Recognition of a PTS EIIA type-4 domain by an antibody Fv

The starting design was an antibody Fv directed at a PTS EIIA type-4 domain-containing protein from Peptostreptococcaceae. All structures and binding changes described here came from computation, not from laboratory measurement.

Target sequence: MYGVIIAAHGGYSTGIYSGLKLVCGEIENLRVVDYLENQTYEQLDANLKKAYEECNAYEGVIFIADLLGGIPFSRCALNFGHIDNVRVLAGLNFSMLYSAAVIEPSGDMDKDIENILNIGKAGITVYKAN

Starting Fv: VH: QVQLKESGPGLVAPSQSLSITCTVSGFSLTSNEINWVRQPPEKGLEWLGMISPAGDTYYNSALKSRLSITKDNSKSQVFLKMNSLQTDDTARYYCAMRDERINALYWGQGTLVTVSA VL: NIMMTQSPSSLAVSAGEKVTMSCKSSQSLSLPSGKGLFFAWYQQKPGQSPKLLIYWASTRYSGVPDRFTGSGSGTDFTLTINSVQTEDLAVYYCHQNFDLSTFGGGTKLEIK

Backbone model:
Amino acid sequence: MYGVIIAAHGGYSTGIYSGLKLVCGEIENLRVVDYLENQTYEQLDANLKKAYEECNAYEGVIFIADLLGGIPFSRCALNFGHIDNVRVLAGLNFSMLYSAAVIEPSGDMDKDIENILNIGKAGITVYKAN
Amino acid sequence: QVQLKESGPGLVAPSQSLSITCTVSGFSLTSNEINWVRQPPEKGLEWLGMISPAGDTYYNSALKSRLSITKDNSKSQVFLKMNSLQTDDTARYYCAMRDERINALYWGQGTLVTVSA
Amino acid sequence: NIMMTQSPSSLAVSAGEKVTMSCKSSQSLSLPSGKGLFFAWYQQKPGQSPKLLIYWASTRYSGVPDRFTGSGSGTDFTLTINSVQTEDLAVYYCHQNFDLSTFGGGTKLEIK
């Protein structure tokens, strides 16, 4: 199991986890970090570090942010991006989050991340009736 | 339309304090980080510091003891104060918004400050 | 502090020539994938404020001509102008905002 930490603007992290719980129930390896209005960068950093420390028992940690290069993403990258068993992802969606939360580590974290990203992209499509 | 406009004193005597106002429009200071950058005549760009959406501040370590950045969200204004000016503080002073979507700066036109006896 | 070192400090070329300028950072500015999210190039024409040219190391900003190409990752970044035009007379600055913010010293481009 990987630890999974969601970091996103406003209540997005809390909201998407609320939806995931409806499908899967409580997920022990998942932590939620919201970047709220009036929250300082130091407060966000502290919340991220607490979530990271709570994931110390897992084989690695996957941070998933909403906006590529945004503040939640950038703080994750700055604080944790140098760690060998940490990856920082962006483009948070339901399919990506579910895949990250349940994937069995293969022994090759980069392959696991590639699979998670592919599942996230596969869930983005359009329906048109003929 | 995003706009930033700097307004400063023009001419300041040595040992005095500099105060510059950045007035913004087209975006909210509660959602956007503002940076201050200066450029001495015919020289390069020097980052001075920034103020976050929440109001916490970060400074260039070489200048930190002389700098103060504050803002008034309701007036859409950001303020730069620099103490103990010397002639080598002569520069064009810019405020710039960090565009979080592309992680890059959107610049004002700058205001020239000359420090001369 | 992350230091940004540009080279050369100046160069002069004829219109139509290809130019390349370099920026090196003291720390990696790229994700493990090689994407340079924290690196940008700015163009400053005489008498003007800096303008964004390239963000994420290699993505051209809206309205930037395709003769401008950003490349590189990690600590080594390059701006290339494939066929220089007279309006490209400017100083070019690299910039990082991974840990606070730092500019390179600039590369002045002159047209012979």
């Amino acid at each position: 199991m990987y630890g999974v930490i969601i970091a996103a603007h406003g209540g997005y992290s809390t909201g998407i986890y609320s939806g995931l719980k409806l499908v899967c129930g409580e997920i022990e390896n998942l932590r939620v970090v919201d970047y709220l209005e009036n929250q300082t960068y130091e407060q966000l950093d502290a919340n991220l570090k607490k979530a990271y420390e709570e994931c110390n028992a897992y084989e690695g940690v996957i941070f998933i942010a909403d906006l590529l290069g945004g503040i939640p993403f950038s703080r994750c990258a700055l604080n944790f991006g140098h760690i060998d068993n940490v990856r920082v992802l962006a483009g948070l969606n339901f399919s990506m989050l579910y895949s990250a939360a349940v994937i069995e580590p293969s022994g090759d974290m980069d392959k696991d991340i590639e699979n998670i990203l592919n599942i996230g992209k596969a869930g983005i499509t359009v329906y048109k009736a003929n | 339309q995003v706009q930033l406009k700097e307004s400063g004193p023009g001419l300041v005597a040595p040992s005095q304090s500099l105060s510059i106002t950045c007035t913004v429009s087209g975006f909210s200071l509660t959602s956007n980080e503002i940076n201050w950058v200066r450029q001495p005549p015919e020289k390069g760009l020097e980052w001075l510091g920034m103020i976050s959406p929440a109001g916490d501040t970060y400074y260039n370590s070489a200048l930190k003891s002389r700098l103060s950045i504050t803002k008034d969200n309701s007036k859409s204004q950001v303020f730069l104060k620099m103490n103990s000016l010397q002639t080598d503080d002569t520069a064009r002073y810019y405020c710039a918004m960090r565009d979080e979507r592309i992680n890059a700066l959107y610049w004002g036109q700058g205001t020239l400050v000359t420090v001369s006896a | 502090n992350i230091m940004m070192t540009q080279s050369p400090s100046s160069l002069a070329v004829s219109a139509g020539e290809k130019v390349t300028m370099s920026c090196k950072s003291s720390q990696s500015l790229s994700l493990p994938s090689g994407k340079g999210l924290f690196f940008a190039w700015y163009q400053q024409k005489p008498g003007q404020s800096p303008k964004l040219l390239i963000y994420w190391a290699s993505t051209r900003y809206s309205g930037v001509p395709d003769r401008f190409t950003g490349s590189g990752s990690g600590t080594d970044f390059t701006l290339t102008i494939n066929s220089v035009q007279t309006e490209d007379l400017a100083v070019y600055y690299c910039h990082q905002n991974f840990d606070l913010s730092t500019f390179g010293g600039g590369t002045k481009l002159e047209i012979k």

H: and L: mark the binder's heavy and light chains, each numbered sequentially, and residues without a prefix belong to the target. The heavy chain gathered around Tyr41, with H:Glu33 hydrogen-bonding to it and CDR-H2 lying along Asn38 to Tyr41. From CDR-H3, H:Glu100 reached His9 and the stretch from Leu67 to Ile71. The light chain covered a largely hydrophobic surface of Leu68, Phe73, Ser74, Ala77 and Leu78. This design was the initial running best.

1. The first variant combined H:S52K, L:L31F and L:F38L. H:Ser52 had rested against Tyr41, L:Leu31 against Phe73, and L:Phe38 against Ser74 and Ala77. The mutations rendered the binder far less sticky in the prediction and were dropped. No reliable complex emerged, so the loss could not be traced to any one position.

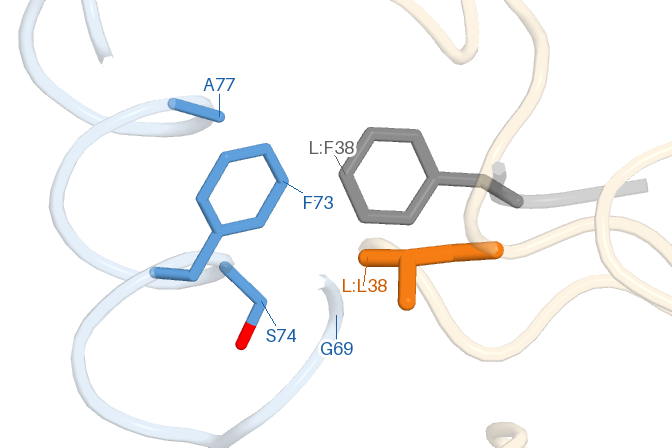
L:F38L beside Phe73, Ser74 and Ala77, with the old side chain gray, the new one orange and target residues blue. Here and below, any dashes link polar atoms that lie close in one sampled model; some don't hold up in repeat predictions, and the text doesn't count them.

2. H:T30N, H:D56N and L:F38G came next. H:Thr30 had grazed Glu37, H:Asp56 had touched Thr40 and hydrogen-bonded to the Tyr41 backbone, and L:Phe38 had covered Ser74 and Ala77. The set left a much weaker predicted binder and was discarded. Its placement was uncertain, although exchanging a ring for glycine would plausibly leave a gap against the target helix.

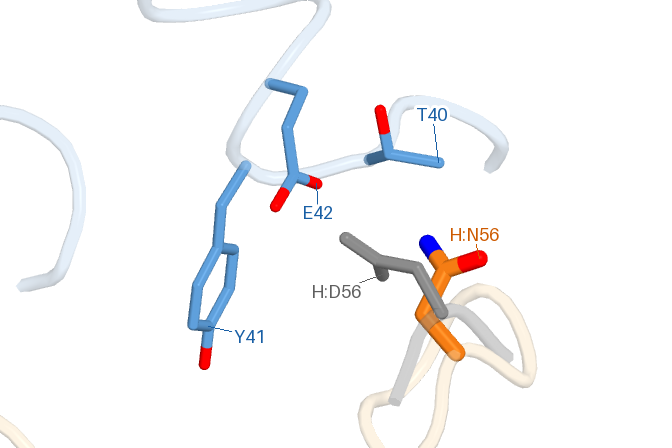
H:D56N near Thr40, Tyr41 and Glu42.

3. H:D56T and L:F38I put β-branched side chains in place of the aspartate beside Thr40 and Tyr41 and the ring over Ser74 and Ala77. They severely impaired predicted binding and were not kept. Again no dependable pose was found. All three variants so far had removed the L:Phe38 ring, which suggested that it mattered, though other mutations always accompanied its loss.

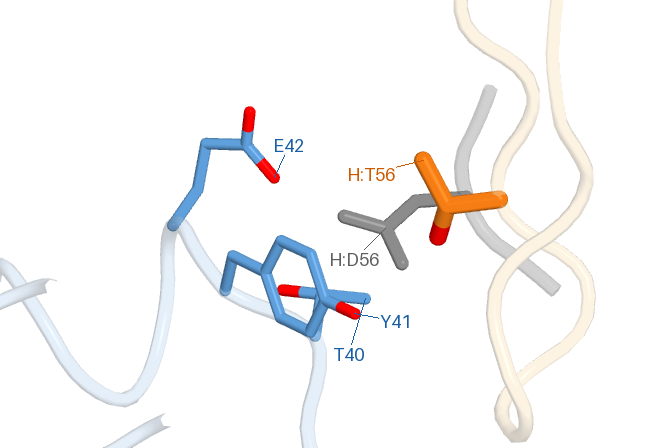
H:D56T with Thr40, Tyr41 and Glu42.

4. H:S52E and H:D56E lengthened two side chains that bordered Tyr41, while H:D99Q changed one with no stable target contact. With these introduced, predicted affinity rose, and the variant became the running best. H:Glu52 lay against Thr40 and Tyr41 and hydrogen-bonded to the Tyr41 backbone, as H:Asp56 had done before. H:Glu56 kept Thr40 but came close to the like charge of Glu42, and H:Gln99 made no lasting contact. Elsewhere, L:Leu31 gained Ala77, L:Phe38 gained Phe73, and H:Tyr58 drew away from Tyr41. Glutamate's reach to the backbone was a plausible, though not isolated, source of the gain.

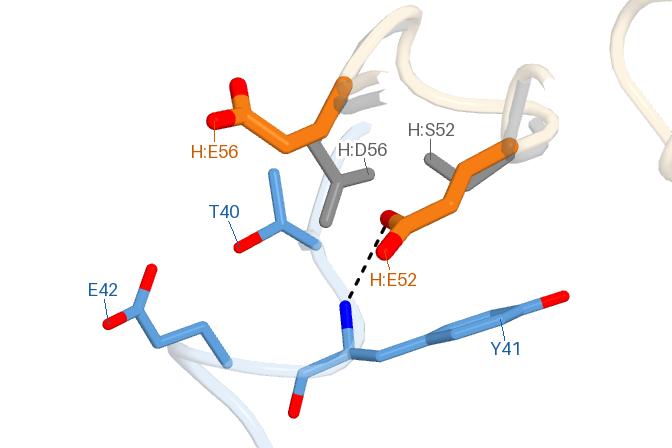
H:S52E and H:D56E beside Thr40, Tyr41 and Glu42.

5. H:M50F replaced a methionine lying against Tyr41, and H:N103T an asparagine hydrogen-bonded to the Gly69 backbone. This form was predicted to grip the target more tightly and became the running best. H:Phe50 still met Tyr41, while H:Thr103 rested on Gly69 without the hydrogen bond. A rigid aromatic neighbor may have suited the tyrosine, or compact threonine the glycine-rich loop, but their contributions could not be separated.

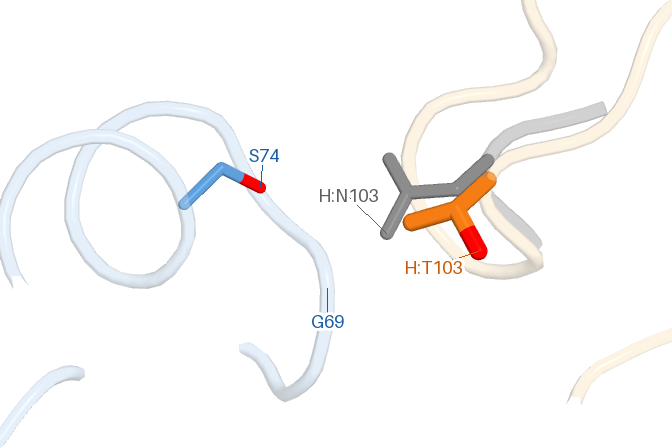
H:N103T near Gly69 and Ser74.

6. H:E52Q removed the charge from the residue bonded to the Tyr41 backbone. With it came L:L31T, at the contact with Phe73 and Ala77, and L:F98W, at the contact with Ala77 and Leu78. The binder was predicted to become less sticky, and the variant was set aside. H:Gln52 kept the backbone bond but lost Thr40, and both it and H:Tyr58 hydrogen-bonded to Glu42. L:Trp98 preserved the old contacts, whereas L:Thr31 only skimmed Ala77. The added polar contacts apparently did not offset the lost charge or thinner hydrophobic cover.

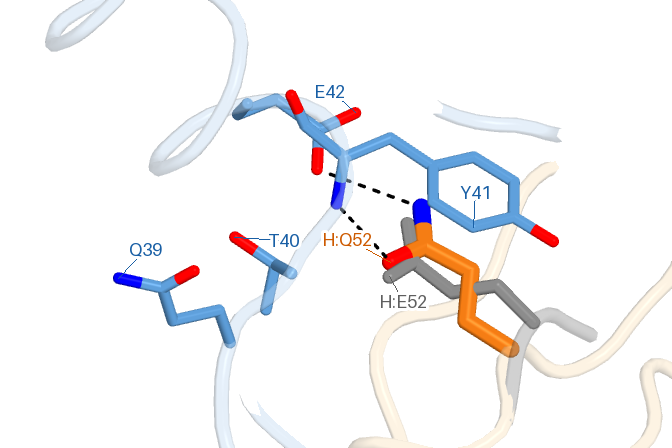
H:E52Q with Thr40, Tyr41 and Glu42.

7. H:R98P altered an arginine lightly contacting Gly69, Ile71 and Ser74. L:L31F and L:L37F enlarged two leucines that shared Phe73 and also touched Ala77 and Leu68, respectively. Together they left a far weaker predicted binder and were abandoned. Without a trustworthy pose, distortion of CDR-H3 by proline and crowding by the two rings both remained conjectures.

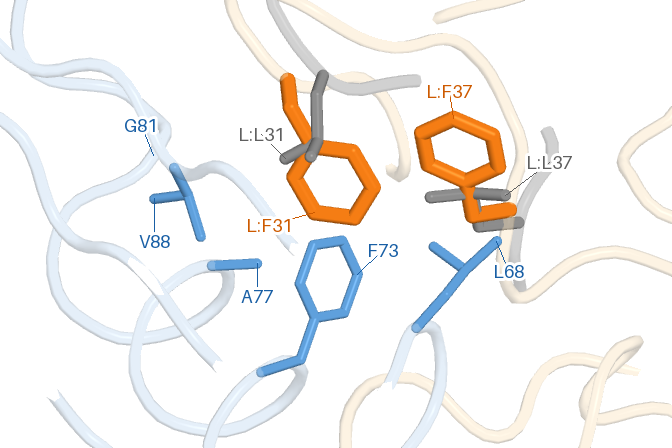
L:L31F and L:L37F near Leu68, Phe73 and Ala77.

8. H:E52N shortened the side chain spanning Thr40 and Tyr41, and L:F38Y added a hydroxyl to the ring over Phe73, Ser74 and Ala77. The pair greatly impaired modelled binding, and the running best stood. The Fv shifted on the target. H:Asn52 touched Tyr41 without the backbone bond, and H:Pro53 lost Tyr41. L:Tyr38 hydrogen-bonded to Ser74 but gave up Phe73 and Ala77. Asparagine was probably too short, and the new bond seemed poor compensation for the nonpolar contacts.

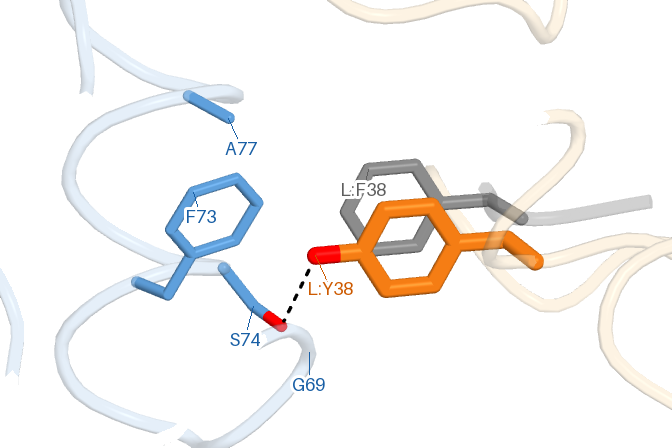
L:F38Y beside Phe73, Ser74 and Ala77.

9. H:E100Q neutralized a glutamate that had hydrogen-bonded to His9 and the Ile71 backbone while nestling against Leu67, Gly70 and Ile71. L:F38M replaced the ring over Phe73, Ser74 and Ala77. Computed affinity fell, and neither mutation was retained. H:Gln100 made only a faint contact with His9, L:Met38 lost Ala77, and L:Leu37 lost Leu68, although H:Arg98 gained a bond to the Gly69 backbone. The site appeared to prefer a carboxylate, which can accept hydrogen bonds at both oxygens.

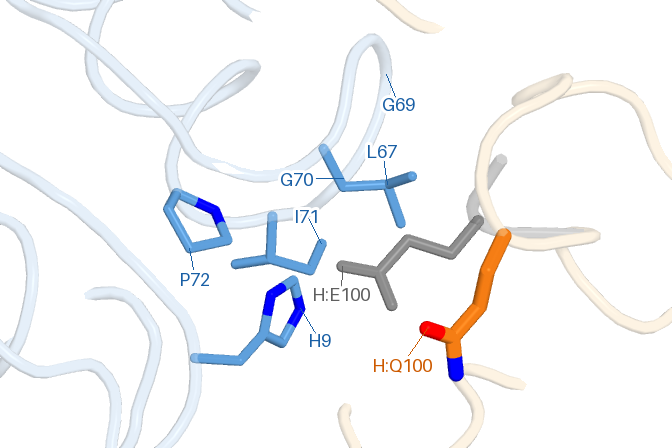
H:E100Q among His9, Leu67, Gly70 and Ile71.

10. H:E52K and L:F38K placed lysines at the contact with Thr40 and Tyr41 and at that with Phe73, Ser74 and Ala77. This form was expected to grip far less tightly and was discarded. No credible complex was obtained. Lysine could not accept a backbone hydrogen bond as glutamate could, and its charge was probably costly on the nonpolar helix face.

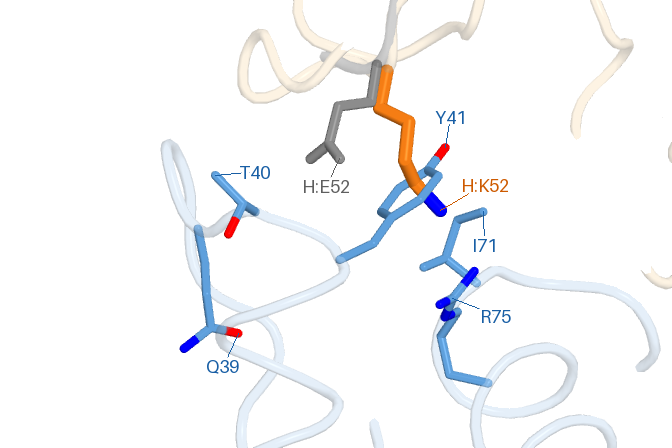
H:E52K, laid onto the earlier design's pose, near Thr40, Tyr41 and Arg75.

11. H:F50L changed the ring beside Tyr41, and H:R101H an arginine that brushed Leu67, Leu68 and Gly69. The binder was rendered about as sticky as before in the prediction, so the running best was unchanged. H:Leu50 had no persistent contact, H:His101 settled against Leu67, and L:Leu31 lost Ala77. Either the changes offset one another, or the H:Phe50 contact was not essential.

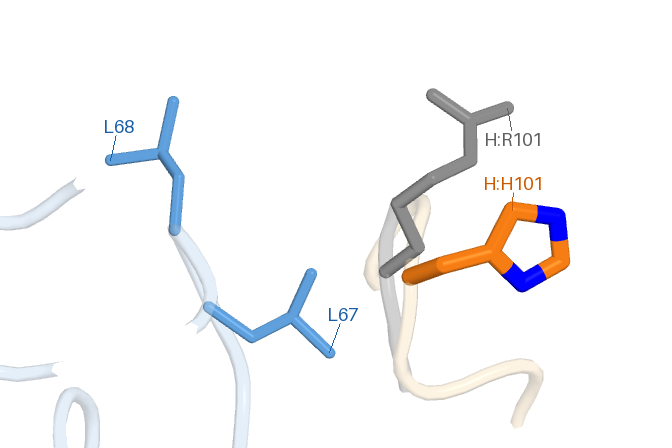
H:R101H beside Leu67 and Leu68.

12. H:F50M restored the original methionine beside Tyr41, and H:E52R reversed the charge of the residue bonded to its backbone. The pair left a much weaker predicted binder, without a well-defined pose, and was dropped. Methionine had been compatible with earlier complexes, so suspicion fell on arginine, which, like lysine, offered no hydrogen-bond acceptor.

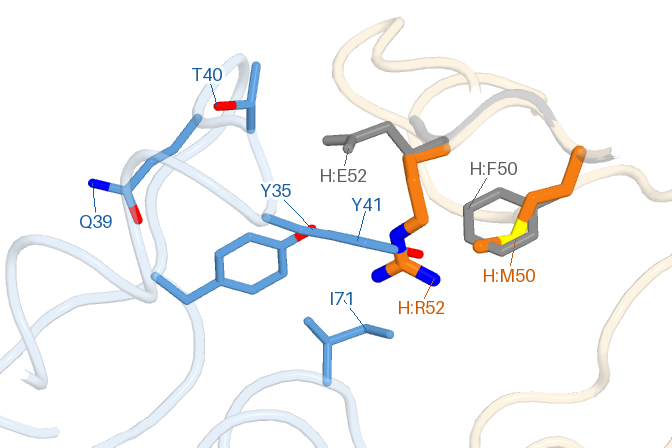
H:E52R and H:F50M, laid onto the earlier design's pose, near Thr40, Tyr41 and Ile71.

13. H:E52T and H:P53V altered adjacent residues that both touched Tyr41, the glutamate also meeting Thr40. They sharply impaired predicted binding and were not carried forward. The complex could not be placed with confidence. Threonine presumably lacked glutamate's reach, and losing proline may have loosened CDR-H2.

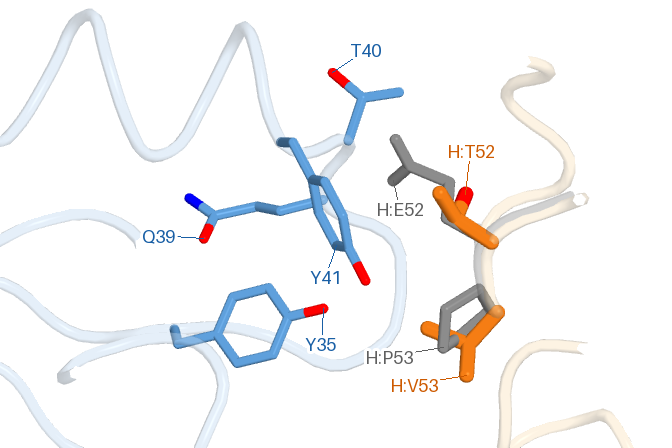
H:E52T and H:P53V near Gln39, Thr40 and Tyr41.

14. H:Y58H changed a residue just within reach of Tyr41 and Glu42, H:E100T the glutamate bonded to His9 and Ile71, and L:F98M the ring against Ala77 and Leu78. With these introduced, predicted affinity fell, and the running best remained. H:His58 made no stable contact, H:Thr100 retained only Gly70, and L:Met98 scarcely reached Leu78. Contacts from H:Glu52 to Thr40, L:Leu37 to Leu68 and L:Phe38 to Phe73 also disappeared. As with glutamine, the hydrogen bonds at H:100 were lost, a likely part of the cost.

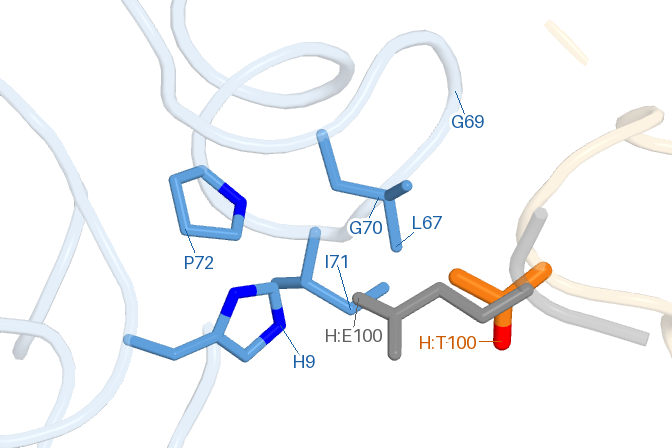
H:E100T with His9, Leu67, Gly70 and Ile71.

15. L:L37H replaced the leucine against Leu68 and Phe73, and L:F38W enlarged the ring over Phe73, Ser74 and Ala77. This form was predicted to grip about as tightly and was not adopted. L:His37 kept only Leu68, while L:Trp38 preserved all the phenylalanine's contacts and hydrogen-bonded to Ser74. Unlike tyrosine, tryptophan made that bond with the hydrophobic cover intact, which may explain why it was tolerated.

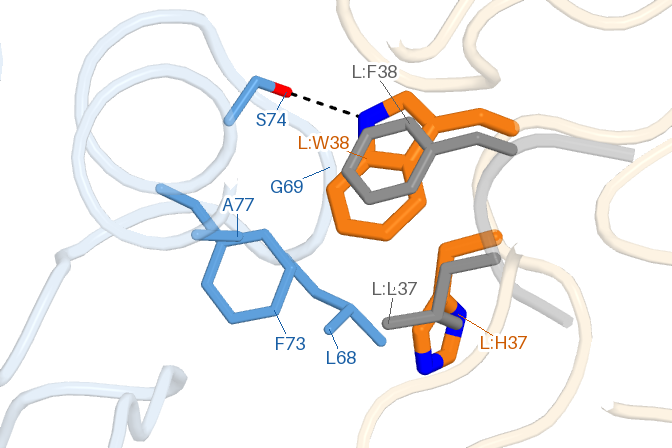
L:F38W and L:L37H near Leu68, Phe73, Ser74 and Ala77.

16. H:E56S and H:Y58S trimmed a glutamate touching Thr40 and a tyrosine at the fringe of Tyr41 and Glu42. They rendered the binder stickier in the prediction, and the variant became the running best. H:Ser56 still met Thr40, and H:Ser58 had no steady partner. H:Glu52 lost Thr40 and L:Leu31 lost Ala77, so added contacts did not explain the gain. Relief of the repulsion seen earlier between H:Glu56 and Glu42 was one possibility.

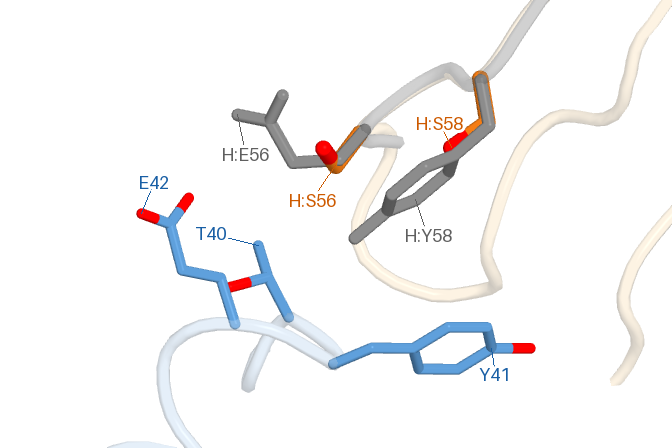
H:E56S and H:Y58S beside Thr40, Tyr41 and Glu42.

17. H:E52S and H:T103N returned the residue bonded to the Tyr41 backbone and the one resting on Gly69 to their starting identities. They left a far weaker predicted binder and were not kept. H:Ser52 touched Tyr41 without the bond, and H:Asn103 only grazed Gly69. H:Glu100 lay closer against His9, and L:Phe38 exchanged Phe73 for Ala77. Serine at H:52 had originally been accompanied by H:Asp56, which supplied the backbone bond, and here probably neither position could provide it.

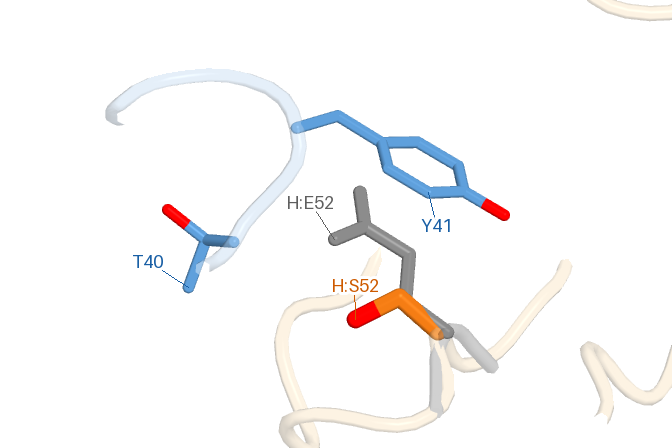
H:E52S with Thr40 and Tyr41.

The best design overall was variant 16, which had a confidently modelled interface and was predicted to bind far better than the start. It carried H:M50F, H:S52E, H:D56S, H:Y58S, H:D99Q and H:N103T, with the light chain unchanged.

Final Fv: VH: QVQLKESGPGLVAPSQSLSITCTVSGFSLTSNEINWVRQPPEKGLEWLGFIEPAGSTSYNSALKSRLSITKDNSKSQVFLKMNSLQTDDTARYYCAMRQERITALYWGQGTLVTVSA VL: NIMMTQSPSSLAVSAGEKVTMSCKSSQSLSLPSGKGLFFAWYQQKPGQSPKLLIYWASTRYSGVPDRFTGSGSGTDFTLTINSVQTEDLAVYYCHQNFDLSTFGGGTKLEIK

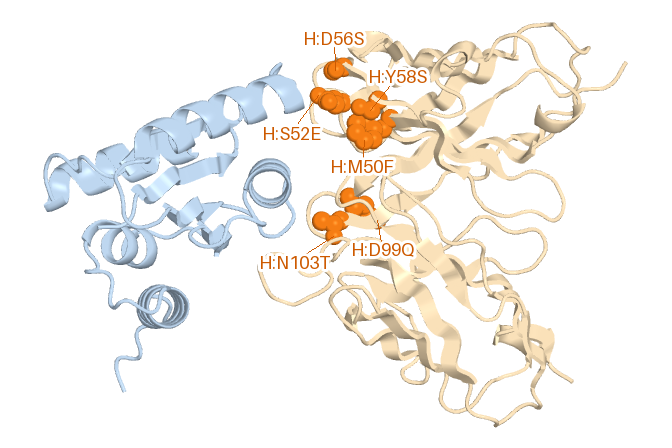
The whole final complex, with the target pale blue, the binder pale orange and side chains differing from the start shown as orange spheres.

Although no mutation was tested alone, the predictions favored two glutamate anchors. H:Glu52 reached the Tyr41 backbone, supported by H:Glu33, H:Phe50 and H:Pro53 around the same residue. H:Glu100 engaged His9 and the Ile71 backbone. Every variant that replaced either glutamate fared worse, even with glutamine, and those with basic or short residues at H:52 fared far worse. Around these anchors, the predictions favored small neutral side chains at H:56 and H:58, near the acidic Glu42, and threonine at H:103 against Gly69.

On the light chain, they favored hydrophobic cover of Leu68, Phe73, Ala77 and Leu78 by L:Leu37, L:Phe38, L:Trp56 and L:Phe98. At L:38, only phenylalanine and tryptophan appeared in well-rated designs. The changes to avoid, by these predictions, were placing a small, aliphatic or charged residue there, trading nonpolar contact for an extra hydrogen bond, and leaving the Tyr41 backbone without a partner.